# Editing a minibinder against the UPF0102 protein DEI91_14270

A proline set within a helix was the most distinctive residue of this site on DEI91_14270, a UPF0102 protein from the Terrabacteria group. Arginines and aromatic residues flanked it, and a strand ran nearby.

Target sequence: MTNRAAPRIPADQRRSTGMTGERHAVEWLERRGFQIIDRNWRCARGEIDVVARTGDTIVFVEVKTRTGQSAGHPFEAVTPQKLARIRRLVPAWFHANRDETARVIRIDCIAVTIVGDHVAIEHIEAIG

Starting binder, 93 residues: MKLKEYFKKYIKKGYKEPVSPILEAKDKKIIEILKKFKFVKELKLLRFEDSPDPAAFVMFESPEEEKEFLKELIKFLEKKGIDDVEIYSEFEE

Modelled complex:
């Protein structure tokens, strides 16, 4: 039983801005046929927001969220330092998930903008 | 980070579990070498759409296997005169 926007959680239990953005990103991915493998995966060296599968590809997804007062500004690109950290986490994730296989490994960014009830999503594939 | 520099830091750290650092090189020959390398049981290839450089990492059952792999790979690459292999290192890049 997934913990998506199903009615098991009352509407007034809104998530933090970061968690709300991640929920939107997950739903966006699921609607496009991605299988969600992991969420908020953490180890001693860092964290990965979402891990998803599409076909023979496992995609490591960085989720960026902005709300109301920041929505008029461009999203900043994932920094080279952050990208390098995500790259180093890929083997750590496979060590924790030894049964998972893929022919292609990819890193994506999903940018979520939330203004009131409106949500805009930009999915940037293969960021590095 | 160069492989020899990485190995020195790796030994000092004394890991209790395998790290499986990502190896990157400008020459695809490194992938062919790793596929046939005696100390490699499971190789993971990385395909990044925006990078032409081949990258891979090797899965190990123990840090002892990983240590032996790194030591022997360094010896092999030196013998072949291959010096373009880099590691995306936890010790700073």
């Amino acid at each position: 039983m997934t913990n998506r926007a199903a009615p098991r959680i009352p509407a007034d239990q809104r998530r933090s801005t970061g968690m709300t953005g991640e929920r939107h990103a997950v739903e966006w991915l699921e609607r496009r046929g991605f299988q969600i493998i992991d969420r908020n995966w953490r180890c001693a060296r860092g964290e990965i927001d979402v891990v998803a599968r599409t076909g023979d590809t496992i995609v490591f997804v960085e989720v960026k969220t902005r709300t109301g007062q920041s929505a008029g500004h461009p999203f900043e690109a994932v920094t080279p330092q952050k990208l390098a950290r995500i790259r180093r986490l890929v083997p750590a994730w496979f060590h924790a998930n030894r049964d998972e296989t893929a022919r292609v490994i990819r890193i994506d960014c999903i940018a979520v903008t939330i203004v009131g009830d409106h949500v805009a999503i930009e999915h940037i594939e293969a960021i590095g | 980070m160069k492989l020899k520099e990485y190995f020195k830091k790796y030994i000092k750290k004394g890991y209790k579990e395998p790290v499986s650092p990502i190896l990157e090189a400008k020459d695809k020959k490194i992938i062919e070498i790793l596929k046939k390398f005696k100390f490699v049981k499971e190789l993971k290839l990385l395909r990044f759409e925006d990078s032409p450089d081949p990258a891979a990492f090797v899965m190990f059952e123990s840090p002892e296997e990983e240590k032996e792999f790194l030591k022997e790979l360094i010896k092999f690459l030196e013998k072949k005169g291959i010096d373009d292999v880099e590691i995306y290192s936890e010790f700073e890049e």

Every structure and binding change here came from computation, and none was measured.

Initially, binder Ile22 and Phe57 rested on that proline, target Pro91. Binder Leu46 lay against target Ile105, while binder Ser20 and Tyr88 hydrogen-bonded to target His95 and Arg87, respectively. Each trial edited the baseline, meaning the best binder so far.

## Trial 1: E90Y and E93R

Our calculations indicated that E90Y with E93R disfavored complex formation. In the binder's terminal loop, Glu90 had only grazed target Arg88, whereas Tyr90 spread across Arg45, Arg88, Leu89 and Ala92. Binder Arg93 made only faint contact. Losing acidic side chains beside an arginine-rich surface may have outweighed the added packing.

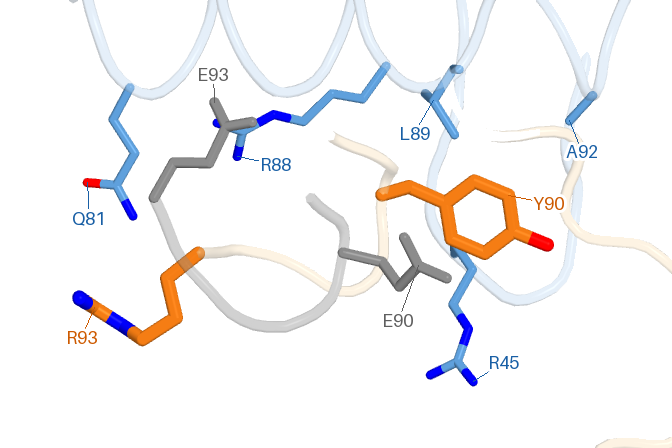
E90Y and E93R near target Arg45, Arg88, Leu89 and Ala92, with old side chains gray, new ones orange and target residues blue. These views use one predicted model apiece and draw its polar contacts as dashes; a bond that most other predictions lack is treated as absent in the text.

## Trial 2: I22L

With I22L, the target was predicted to be held about equally tightly, so Ile22 stayed. Both isomers, on the binder's first strand, leaned on target Pro91, suggesting that either hydrophobic shape suited its ring. A backbone hydrogen bond also appeared between binder Arg47 and target Arg103, without evident benefit.

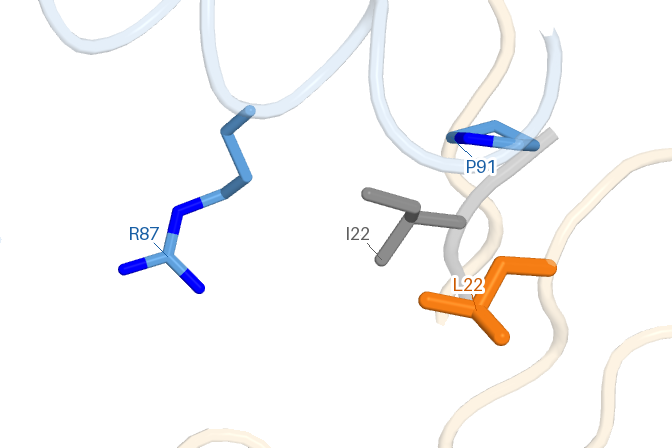
I22L beside target Arg87 and Pro91.

## Trial 3: S89D

In the S89D variant, the binder's modelled hold was weaker. Binder Ser89, in the terminal loop, had just brushed target Arg88, while aspartate pressed against it and formed a salt bridge. That seemingly favorable contact left the decline unexplained.

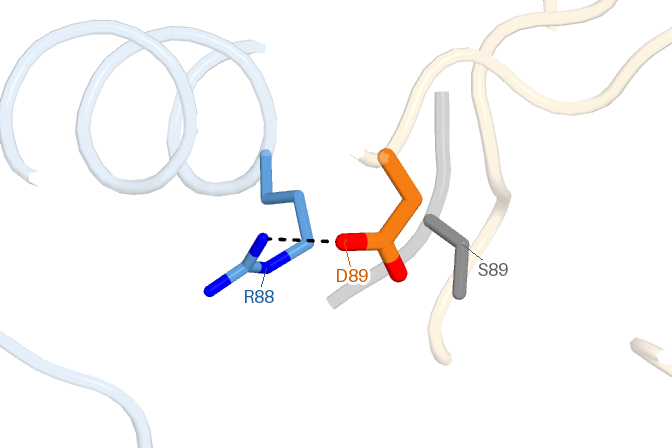
S89D near target Arg88, with the old binder overlaid on the new pose.

## Trial 4: L46Q and E49D

L46Q with E49D was calculated to disfavor binding. On the binder's second strand, Gln46 kept Leu46's contact with target Ile105 and reached Phe94. Just past that strand, Asp49 gained a backbone hydrogen bond to target Ile105 and contact with Arg106. However, the hydrogen bonds to target His95 and Arg87 vanished. A polar amide between hydrophobic residues was a plausible cost, though the edits were not separated here.

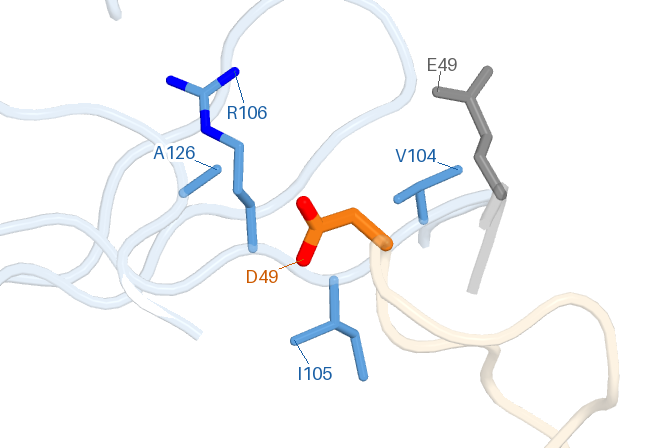
E49D near target Val104, Ile105, Arg106 and Ala126, with the old binder overlaid on the new pose.

## Trial 5: E49S

With E49S, the target was predicted to be held more tightly, and this became the baseline. Binder Glu49 had scarcely reached target Ala126. Ser49 instead lay against Arg106 and hydrogen-bonded to Ile105, backbone to backbone, while binder Arg47 paired similarly with target Arg103 despite their like charges. A short side chain probably let the binder settle along the target's strand, as Asp49 had also suggested.

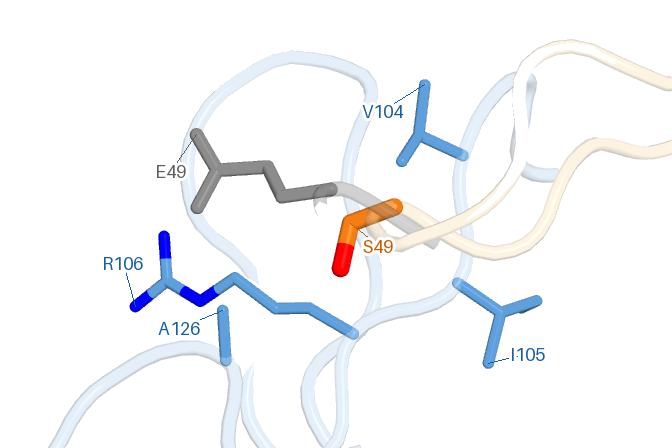
E49S beside target Val104, Ile105, Arg106 and Ala126.

## Trial 6: E92Q

In the E92Q variant, the computed hold was weaker. Neither glutamate nor glutamine at this binder loop position touched the target consistently, so the contacts offered no explanation.

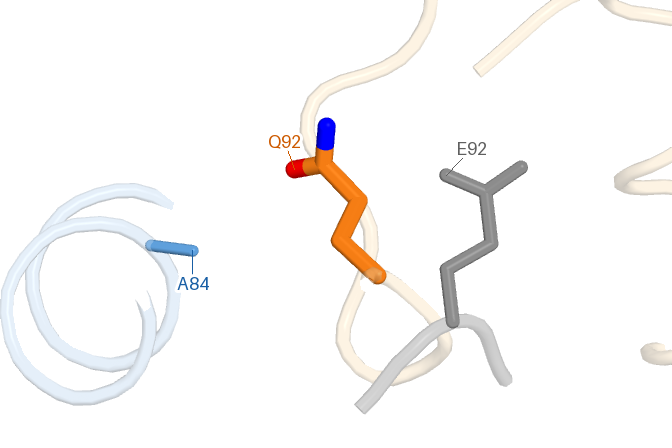
E92Q with target Ala84.

## Trial 7: S49V

Our calculations indicated that S49V disfavored complex formation. Binder Val49 sat against target Ala126, giving up serine's backbone bond to Ile105 and its contact with Arg106. The bond between binder Arg47 and target Arg103 went too. Valine's branched, nonpolar side chain may have disturbed the backbone alignment.

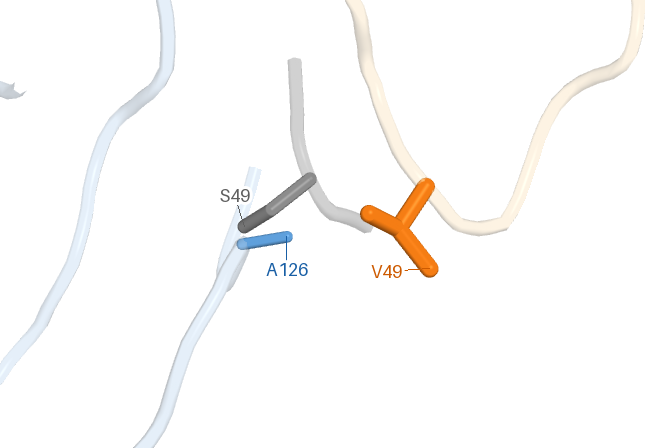
S49V near target Ala126, with the old binder overlaid on the new pose.

## Trial 8: L46W and F48Y

With L46W and F48Y, the target was expected to be held more weakly. On the binder's second strand, Trp46 extended beyond target Ile105 to Phe94 and Arg103, while Tyr48 kept phenylalanine's partners, Arg87 and Ile105. Binder Tyr88 lost its hydrogen bond to target Arg87, although binder Glu24 gained a salt bridge there. Crowding or the added hydroxyl could have been responsible.

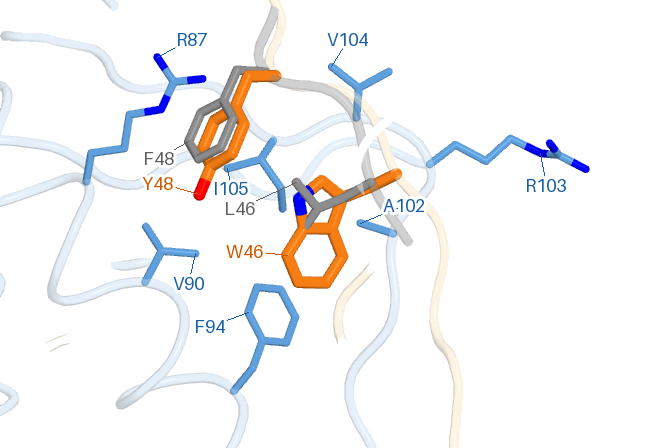
L46W and F48Y among target Arg87, Val90, Phe94, Arg103 and Ile105.

## Trial 9: F48W and E92Q

In the variant with F48W and E92Q, the predicted hold was much stronger, and both edits entered the baseline. Binder Trp48 retained target Arg87 and Ile105 and added Val90, so its larger ring plausibly filled more space between helix and strand. Binder Gln92 now met target Arg88, with a hydrogen bond involving backbone. Binder Leu46 also reached target Phe94, while binder Tyr88 lost its hydrogen bond to Arg87.

E92Q alone had fared worse, which pointed toward tryptophan or cooperation between the edits, but F48W was never tested alone.

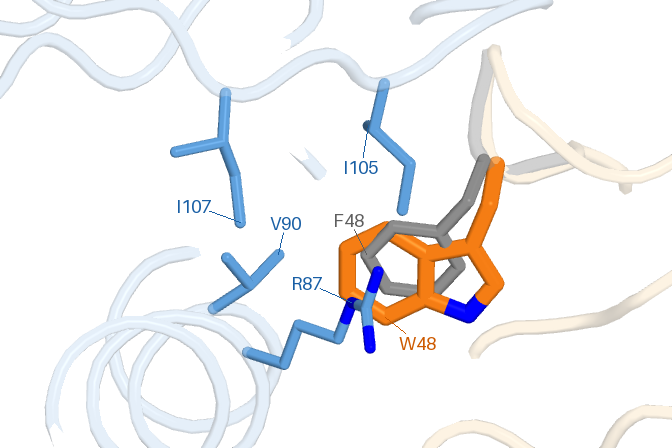
F48W among target Arg87, Val90, Ile105 and Ile107.

## Trial 10: S89L

S89L was calculated to strongly disfavor binding. Leucine made fuller contact with target Arg88 than serine had, but neighboring binder Glu90 lost its backbone bond to Arg88 and its contacts with Arg45 and Ala92. The bulkier residue probably displaced the loop.

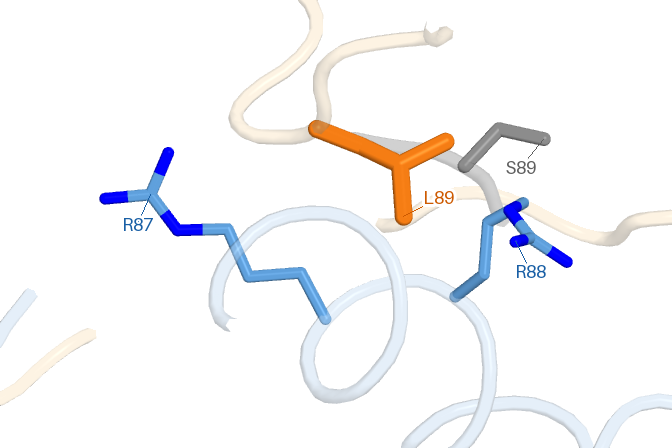
S89L near target Arg87 and Arg88, with the old binder overlaid on the new pose.

## Trial 11: L46M and R47F

With L46M and R47F, the target was predicted to be held more weakly. Binder Met46 added target Thr101 and Ala102 to leucine's partners, and Phe47 preserved the backbone bonds to Arg103 and Ile105. Meanwhile, binder Phe57 and Met59 left target His95, and binder Asp50 left Gly128. The wider reach apparently came with a less favorable seating of the sheet.

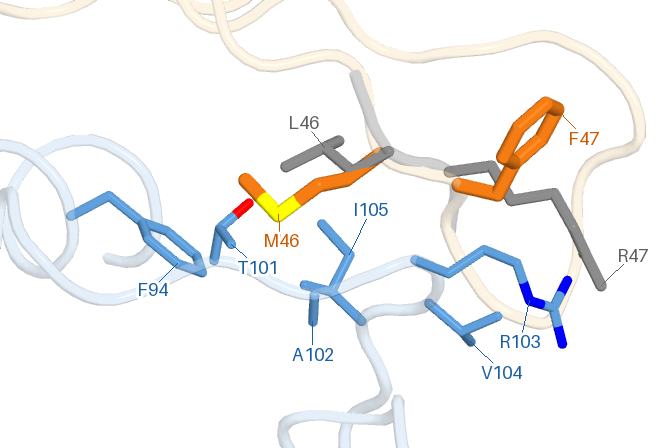
L46M and R47F beside target Phe94, Thr101, Ala102, Arg103 and Ile105.

## Trial 12: E90Y and Q92W

In the variant with E90Y and Q92W, the modelled hold was essentially unchanged, and the baseline stayed. Binder Tyr90 lay against target Arg45 and Arg88 but lacked glutamate's backbone bond and Ala92 contact. Binder Trp92 had no lasting contact. Gln92's interaction with target Arg88 therefore seemed dispensable, unless tyrosine compensated.

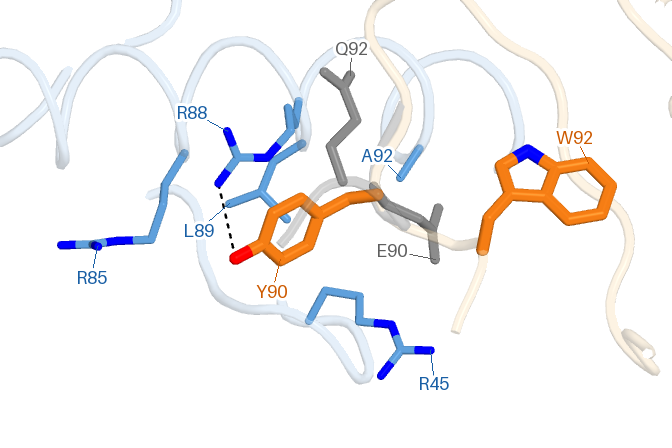
E90Y and Q92W near target Arg45, Arg85, Arg88 and Ala92.

## Trial 13: S20K and Y88L

Our calculations indicated that S20K with Y88L strongly disfavored complex formation. In its binder loop, Lys20 still touched target His95 but lost serine's hydrogen bond. On the binder's fourth strand, Leu88 only skimmed target Arg87, where tyrosine had offered a flat ring. Either loss could have mattered, as could binder Glu90 losing its backbone bond to target Arg88.

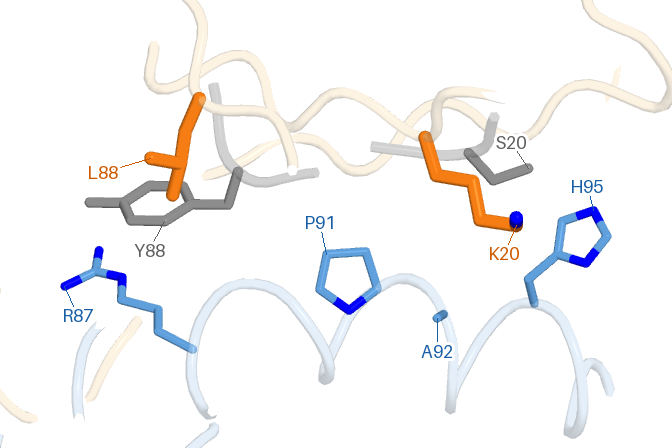
S20K and Y88L near target Arg87, Pro91, Ala92 and His95.

## Trial 14: S89G

With S89G, the target was expected to be held far more weakly. Serine's light contacts with target Arg88 and Pro91 disappeared, and more distant packing against Phe94 and His95 loosened. Since aspartate, leucine and glycine all fared worse, binder Ser89 may have set the local backbone shape through its small size and hydroxyl.

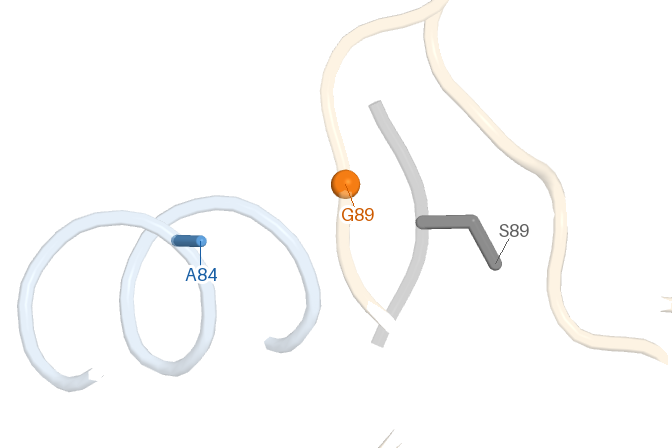
S89G with target Ala84.

## Trial 15: I22A and D50Q

In the variant with I22A and D50Q, the computed hold was much weaker. Binder Ala22 still met target Pro91, with less hydrophobic surface to offer. In the loop after the binder's second strand, Gln50 hydrogen-bonded to the backbone of target Ala126 and Gly128 but lacked aspartate's salt bridge to Arg87. Binder Ser20 and Phe57 also left target His95. The blame could not be divided between the edits.

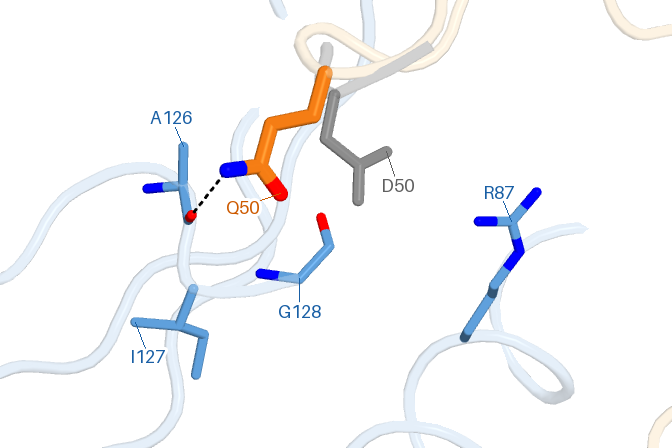
D50Q near target Arg87, Ala126, Ile127 and Gly128.

## Trial 16: L46Q

L46Q alone was calculated to strongly disfavor binding. Binder Gln46 touched target Phe94 and Ile105 just as leucine had, so the likely cost was placing a polar amide against nonpolar surfaces. This also supported suspecting the same edit in trial 4.

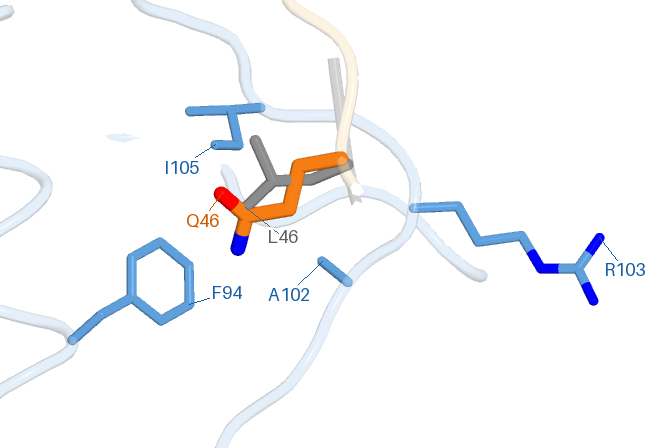
L46Q among target Phe94, Ala102, Arg103 and Ile105.

## The best design and what the target wanted

The best design came from trial 9 and carried F48W, E49S and E92Q. It was predicted to bind far better than the start, with a confidently modelled interface.

Final sequence: MKLKEYFKKYIKKGYKEPVSPILEAKDKKIIEILKKFKFVKELKLLRWSDSPDPAAFVMFESPEEEKEFLKELIKFLEKKGIDDVEIYSEFQE

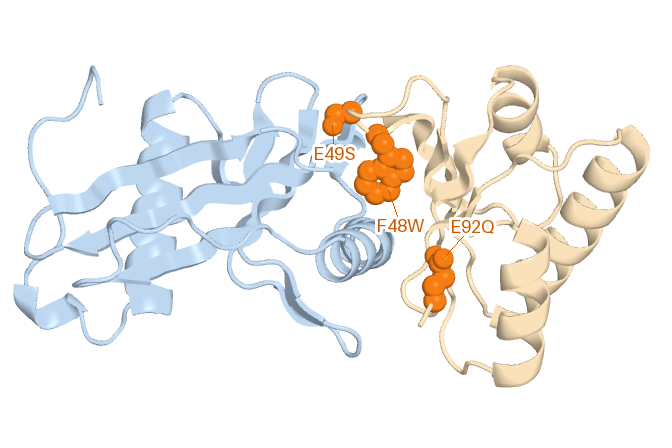
The final complex, with the target pale blue, the binder pale orange and side chains differing from the start as orange spheres.

The predictions favored a hydrophobic center on the binder: Leu46 against target Phe94 and Ile105, Trp48 against Arg87, Val90 and Ile105, and isoleucine or leucine at 22 beside Phe57 over Pro91. They also favored backbone pairing from binder positions 47 and 49 to target Arg103 and Ile105, with serine the best residue tried at 49.

Around that center, they favored keeping binder Ser89, along with Ser20 at target His95 and both Asp50 and Tyr88 at target Arg87, although those last three were only tested in paired edits. Binder positions 90 and 92 appeared more tolerant. The predictions argued against glutamine at 46, valine at 49, every replacement tried at 89, and extra contacts gained at the expense of existing backbone bonds.